# A minibinder against a YbjN domain-containing protein

The starting design was an 83-residue minibinder, a long loop followed by two helices, set against a YbjN domain-containing protein from Actinacidiphila oryziradicis.

Target: MLTLLKMVRAMLAEYGWSLLELPAEVGLGSGLGPGPGLATTITAAGASWPLVILADEQERVLLCYSICPRTVPSDRRSAVAEVLTRINHGLLIGTFELDLDDGEVRLRTSQDVGHAPLTAHLVRSLVGRNIANAERHFPTVESAMTAPGPGQGAAEELRRP

Starting design: DDDDDDDDLNRDYRKRSDEAQYKLIYDLIKRMKNRALRRFRKILDNDGGDGDDPDVDERIDRKFERMMRVFERFMRRIERAIR

The two are predicted to dock like this:
């Protein structure tokens, strides 16, 4: 019996992707039970970031995460959370998440496969829409992570625009 | 429609293999380990135990260290294959 994750690996291998298998403990941070994940890196538009695929094999749900390569400093997490809320309000597919404990931002797409066959189209959509939205929005997220330095007059600039 | 979509997806997303890609995955794995430790300590606290159990931490550390060695060997093979 092929698991969802094995099928995803095989389908992506047809595009030349090599994926690292991650330990079963990976699922603890996603709300899924324990289970292995697949990881690789994505390079697009001059940026690079990790992409992770997880499966809940019992519920037959797939998750895809693009992980922002920088974490949010603790004093910027509230500001970034607001930015992510505004981005999410406009998304058709996917959801940005912020871990308030370590500052990681990630973009989640998901597919409830259920009793249906897993098709190559669903895998391309799960992964392709994830990468497209990460590429589109990660620059805004990274910009929001940085506060202007005190010597640069940041407060004066914000009042002017 | 049928050939451009496949080629664009493959070409756009796998241009590079270098030390920066290795570091991205390495940093992610370290965060995953730290999250696992935090969640496991919360489970122990909720069960009325001390959330600071060195034997649990050591077991998780060993699992993640073994995975890191496997990952490092895997990434070096990918870097050689791309070159």
């Amino acid at each position: 019996m092929l698991t969802l994750l094995k099928m995803v690996r095989a389908m992506l291998a047809e595009y030349g992707w090599s994926l690292l298998e991650l330990p079963a403990e990976v699922g603890l941070g996603s709300g899924l039970g324990p289970g292995p994940g697949l990881a690789t890196t994505i390079t697009a538009a001059g940026a690079s970031w990790p992409l992770v695929i997880l499966a809940d094999e019992q519920e037959r749900v797939l998750l895809c995460y693009s992980i922002c390569p920088r974490t949010v400093p603790s004093d910027r997490r509230s500001a970034v959370a607001e930015v992510l809320t505004r981005i999410n309000h406009g998304l058709l597919i996917g959801t940005f998440e912020l871990d308030l404990d370590d500052g990681e931002v990630r973009l989640r797409t998901s597919q409830d496969v259920g009793h249906a066959p897993l098709t190559a189209h669903l895998v391309r959509s799960l992964v392709g829409r994830n990468i497209a939205n990460a590429e589109r929005h990660f620059p805004t997220v990274e910009s929001a992570m940085t506060a202007p330095g005190p010597g640069q007059g940041a407060a004066e600039e914000l009042r002017r625009p | 429609d049928d050939d451009d979509d496949d080629d664009d997806l493959n070409r756009d997303y796998r241009k590079r293999s270098d030390e920066a890609q290795y570091k991205l995955i390495y940093d992610l794995i370290k965060r995953m380990k730290n999250r696992a430790l935090r969640r496991f300590r919360k489970i122990l606290d909720n069960d009325g135990g001390d959330g600071d159990d060195p034997d649990v931490d050591e077991r998780i550390d060993r699992k993640f260290e073994r995975m890191m060695r496997v990952f490092e060997r895997f990434m070096r093979r990918i870097e050689r294959a791309i070159r």

The binder's loop lay along the target's surface, reaching the strand at Thr41. Its first helix rested leucines around target Pro50 and pointed arginines at an acidic patch, Asp99, Asp102 and Glu104. From the second helix, Phe74 touched target Leu20.

Every structure and binding change we'll see came from a computer model judging predicted interfaces, with nothing measured. Each step made one or more swaps in the parent sequence, the best design up to that point.

## The helical face

The first step combined Leu28Glu, Ile29Glu and Ile78Met. Binder Leu28 had rested on target Pro50 and Ile67, and Ile29 on target Leu22, while Ile78 had no regular partner. The combination was predicted to be very harmful, and the model could not place the binder reliably. Pressing charges against a greasy surface was the likely cost, though no swap was isolated.

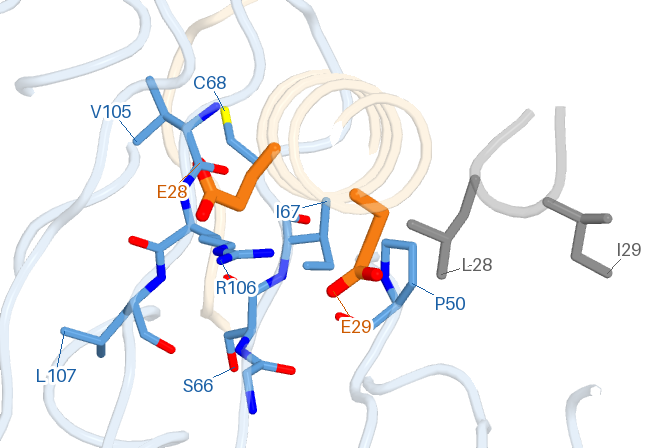
Leu28Glu and Ile29Glu, overlaid on the parent's pose near target Pro50 and Ile67, with old side chains gray, new ones orange and target residues blue. Throughout, dashed lines are the polar contacts of just the one model drawn; a bond that most other predictions lack is treated as absent in the text.

Next came Arg38Gln, Arg39Lys and Phe74Met. Arg38 had formed salt bridges with target Asp99 and Asp102, Arg39 had hydrogen-bonded to the backbone of target Leu28, and Phe74 had touched target Leu20. These swaps were predicted to be harmless, and the parent stayed. Gln38 and Lys39 lost their partners, while Met74 moved to target Leu22 and Pro23. Either those arginines mattered little or new contacts elsewhere compensated.

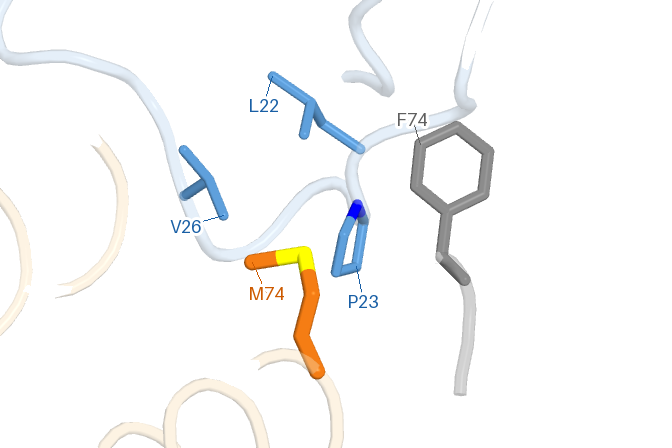
Phe74Met beside target Leu22, Pro23 and Val26, with the parent overlaid on the new pose.

We then had Leu24Phe, Ala36Leu and Ile78Trp. Leu24 had sat against target Ser48, Trp49 and Pro50, Ala36 had grazed target Leu28, and Ile78 had been free of the target. The prediction was harmful, with no dependable pose. Every swap added bulk, so crowding was plausible, but we could not say where.

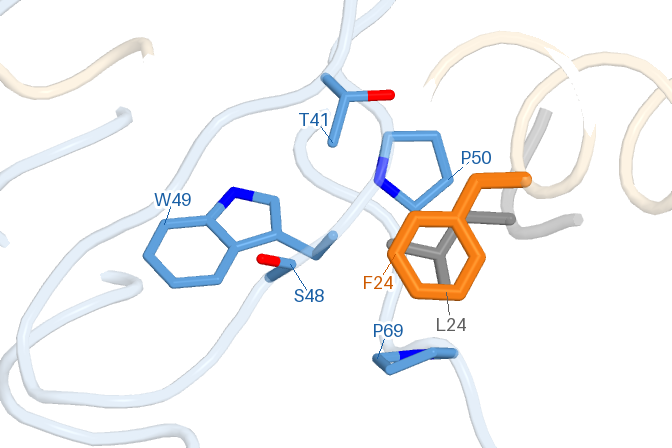
Leu24Phe among target Ser48, Trp49 and Pro50.

Phe74Leu came alone, replacing the ring that touched target Leu20. It was predicted to be very helpful and entered the parent sequence. Leu74 kept the same partner, while binder Met32 and Arg35 gained contacts with target Ser30 and some others lapsed. Perhaps the compact, branched side chain let the helices settle better; the local contact alone did not explain so large a gain.

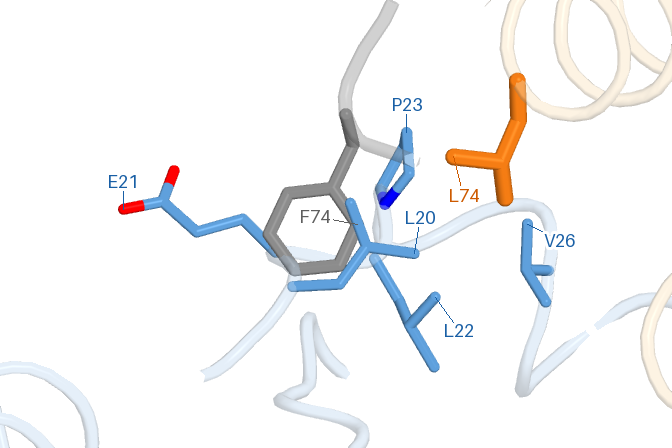
Phe74Leu near target Leu20 and Leu22, with the earlier binder overlaid on the new pose.

The following step made Arg11Ala, Ile29Tyr and Arg66Leu. Arg11 had paired with target Glu135, Ile29 had brushed target Leu22 and Val26, and Arg66 had no lasting contact. This set was predicted to be strongly harmful. Tyr29 lay against target Leu22, but the Arg11 salt bridge vanished, as did Arg35's hydrogen bond to target Ser30. The lost charge pair or the bulky ring could have been responsible.

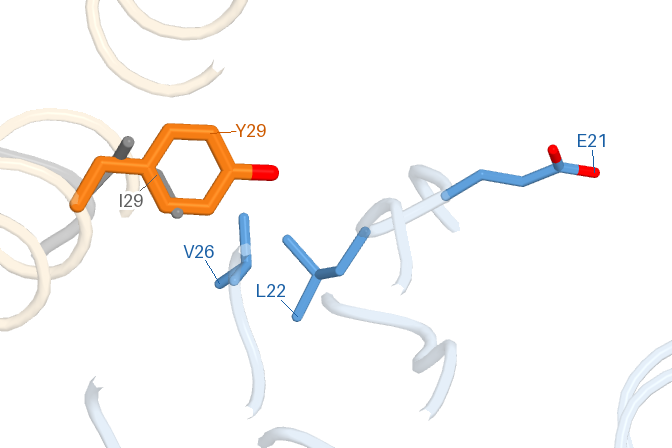
Ile29Tyr beside target Glu21, Leu22 and Val26.

## The loop and the charged contacts

Now consider Leu9Ala, Gln21Trp and Arg35Lys. Leu9 had nestled among target Tyr15, Trp17, Arg124 and Val127, Gln21 had bonded through its backbone to target Thr41, and Arg35 had engaged the acidic patch. Together they were predicted to be harmless, leaving the parent in place. Ala9 lost its contacts, but Trp21 kept the backbone bond and Lys35 kept the salt bridges. Positive charge at 35 seemed to matter more than which residue supplied it.

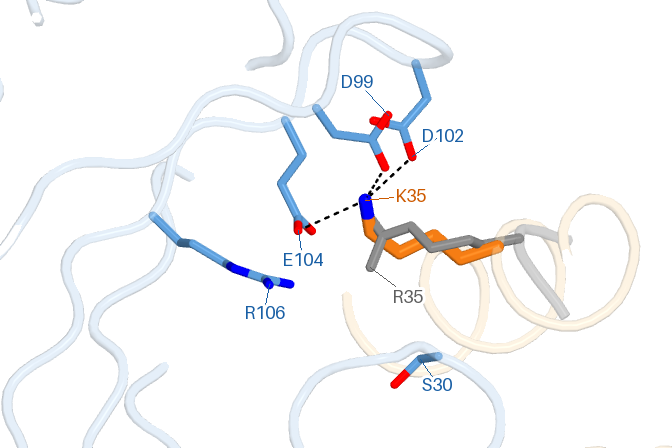
Arg35Lys facing target Asp99, Asp102 and Glu104.

Leu9Ile, Arg35Met and Ala36Ile revisited the residues beside target Trp17 and the acidic patch, and enlarged the alanine against target Gly29. Here the prediction was severely harmful, and the binder's placement became uncertain. Methionine could not form salt bridges, and isoleucine at 36 may have lacked room. Since position 9 had tolerated alanine, these looked the likelier causes.

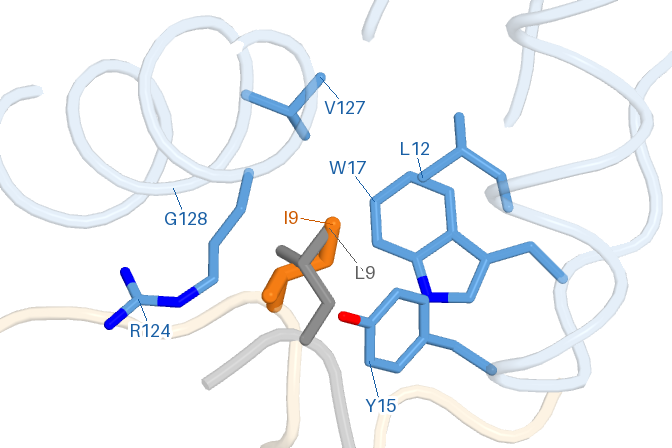
Leu9Ile near target Tyr15, Trp17, Arg124 and Val127.

Arg66Asn, by itself, changed a residue with no persistent target partner. It was predicted to be harmless and was not kept. Asn66 found no partner either, suggesting that this parent did not depend on the arginine.

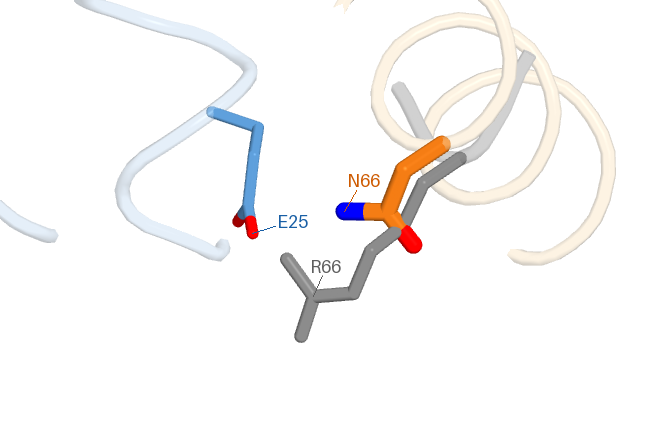
Arg66Asn near target Glu25.

## Along the target's strands

The next swaps were Ala20Ile, Met32Leu and Arg39Tyr. Ala20 had made no regular contact, Met32 had touched target Val26, Ser30 and Leu32, and Arg39 had bonded to the backbone of target Gly29. The trio was predicted to be helpful, and all were carried forward. The pose shifted: Ile20 now covered target Ser18, Leu19 and Leu20, and binder Arg16 paired backbones with target Thr43. Binder Leu32 retained target Ser30 and Leu32, while Tyr39 had no steady partner. The added hydrophobic cover at 20 was a plausible contributor, though not tested alone.

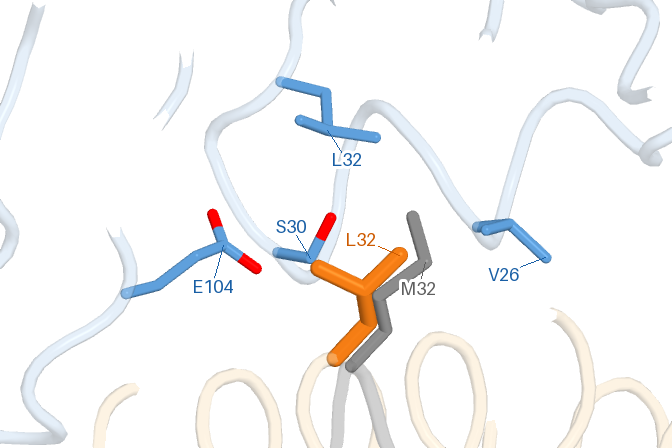
Met32Leu among target Val26, Ser30 and Leu32.

Then came Arg16Tyr, Glu19Arg and Met67Val. Arg16 had lain on target Ile42 and Ala44 and paired with Glu135, Glu19 had bonded through its backbone to target Thr41, and Met67 had touched target Gly29. This step was predicted to be helpful, giving a new parent sequence. Tyr16 gave up the salt bridge but added target Ile131, Arg19 kept the backbone bond, and Val67 met target Glu25 and Leu28. Binder Arg66 also paired with target Glu25. An aromatic ring may have suited the hydrophobic patch, but the credit belonged to the group.

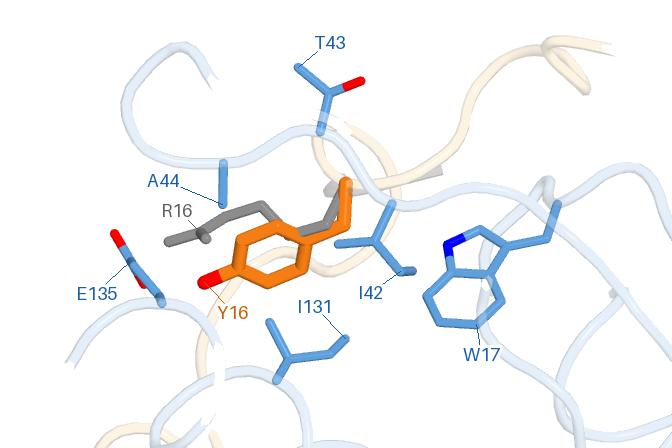
Arg16Tyr beside target Ile42, Ala44, Ile131 and Glu135.

Lys15Gly, Ile20Leu and Gln21Asp followed. Lys15 had skimmed target Thr43, Ile20 had covered target Ser18 through Leu20, and Gln21 had hydrogen-bonded to target Thr41, Thr43 and Ser48. The predicted effect was harmless, and the parent was retained. Gly15 only grazed target Tyr15, the new leucine touched target Ser18 and Thr40, and Asp21 kept only the Thr41 contacts. A similarly sized hydrophobe apparently served at 20.

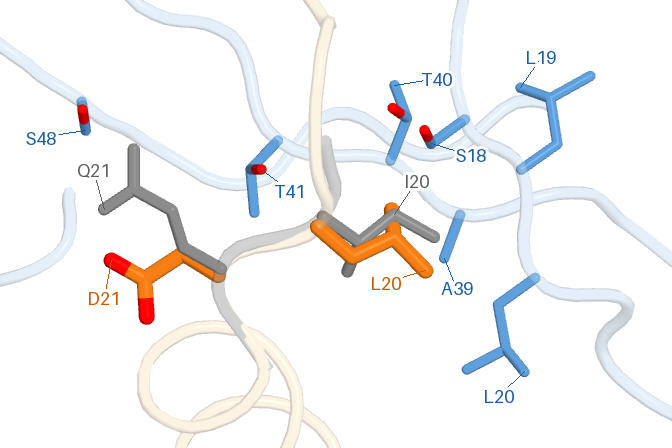
Ile20Leu and Gln21Asp near target Ser18, Thr40 and Thr41.

Gln21Asp returned with Lys33Arg and Arg77Glu. Gln21 had the same partners as before, Lys33 had none, and Arg77 had lightly touched target Leu20 and Glu21. These too were predicted to be harmless, and none was adopted. Arg33 and Glu77 stayed peripheral, and Asp21 again held target Thr41. As with tryptophan, the backbone bond survived, which probably explained this position's tolerance.

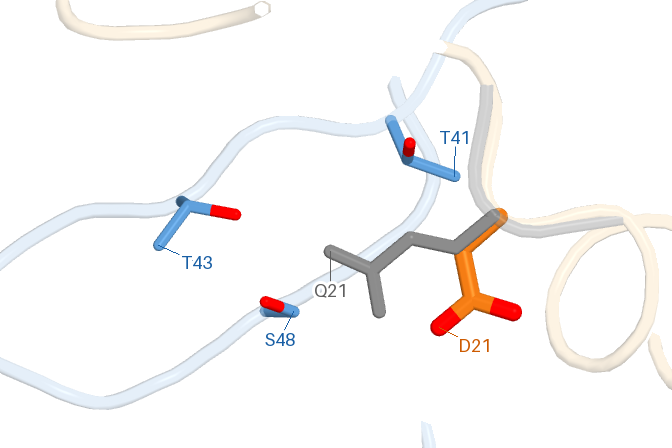
Gln21Asp near target Thr41, Thr43 and Ser48.

Another step joined Ile20Val, Tyr39Glu and Phe71Val. Ile20 had spanned target Ser18 through Leu20, Tyr39 had rested on target Gly29, and Phe71 on target Val26. The model predicted this to be very harmful. Val20 reached only target Ser18, Glu39 lost contact, and Val71 scarcely met target Val26. Thinner packing across these sites was the likely reason.

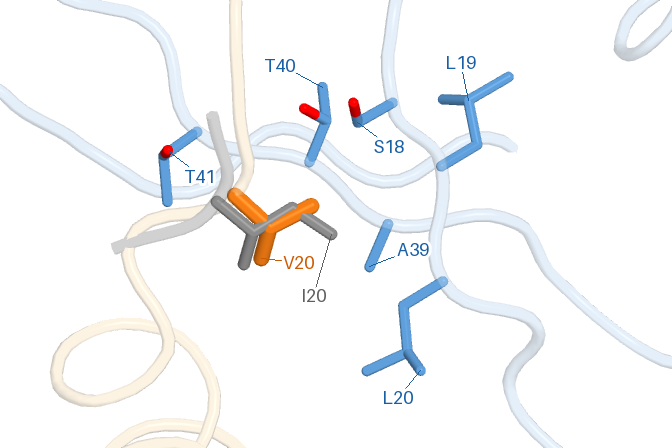
Ile20Val beside target Ser18, Leu19 and Leu20.

Ile29Val trimmed a side chain that only brushed target Leu22. It was predicted to be harmless, and the parent stood. Val29 lost that slight contact, so it was evidently dispensable, even though glutamate and tyrosine here had both belonged to harmful sets.

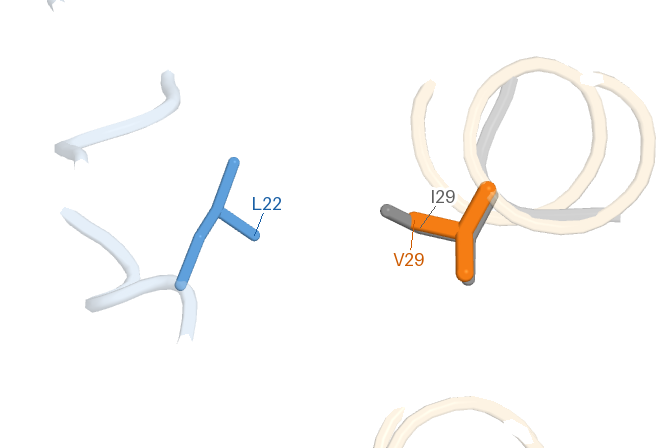
Ile29Val near target Leu22.

We come to Arg14Asn, Leu24Val and Ile25Asn. Arg14 had grazed target Glu14 through Trp17, while Leu24 and Ile25 had both pressed on target Thr41 and Pro50, with Leu24 also reaching Ser48. The swaps were predicted to be strongly harmful, and the pose shifted. Asn14 bonded to target Thr40, but Val24 lost Ser48 and Asn25 hardly reached Thr41. Weakening that hydrophobic pair probably outweighed the new bond.

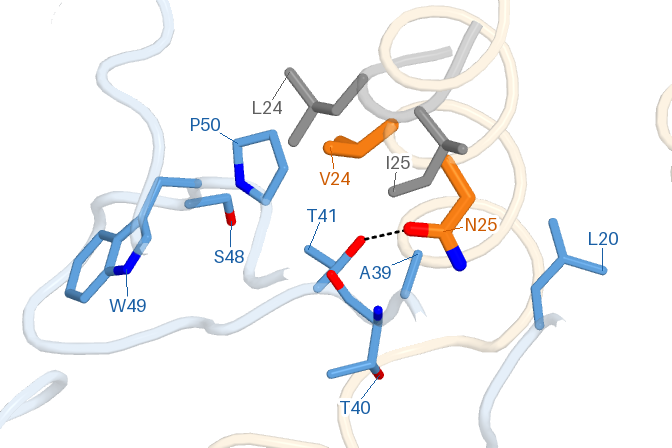
Leu24Val and Ile25Asn near target Thr41, Ser48 and Pro50.

## What the target wanted

The best design carried Arg16Tyr, Glu19Arg, Ala20Ile, Met32Leu, Arg39Tyr, Met67Val and Phe74Leu. It was predicted to bind far better than the start, with a confidently modelled interface.

Final design: DDDDDDDDLNRDYRKYSDRIQYKLIYDLIKRLKNRALRYFRKILDNDGGDGDDPDVDERIDRKFERVMRVFERLMRRIERAIR

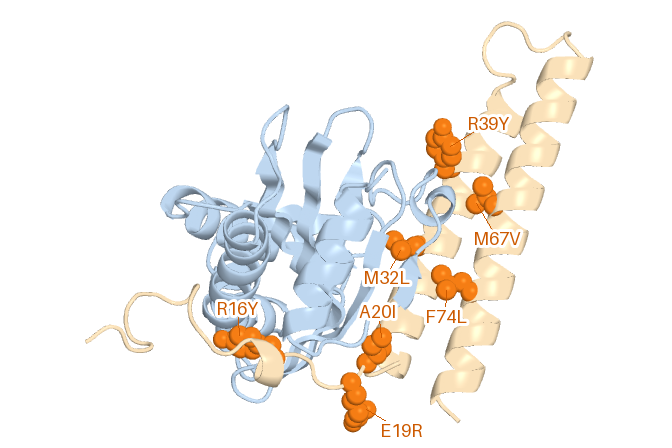
The final complex, with the target pale blue, the binder pale orange and side chains changed from the start as orange spheres.

The predictions favored aliphatic side chains at binder positions 24, 25 and 28, around target Pro50, and a positive charge at 35, facing the acidic patch. Near target Leu20, they favored isoleucine or leucine at 20 and leucine at 74, the only gain traced to a single swap. In the loop, Tyr16 lay against target Ile42, Ala44 and Ile131, backbone bonds held target Thr41 and Thr43, and the side chain at 21 could vary widely.

The changes to avoid, all inferred from grouped swaps, were charged or polar residues in the hydrophobic core of the interface, loss of the charge at 35, extra bulk at 24, 29 or 36, and smaller side chains at 20, 24 or 71.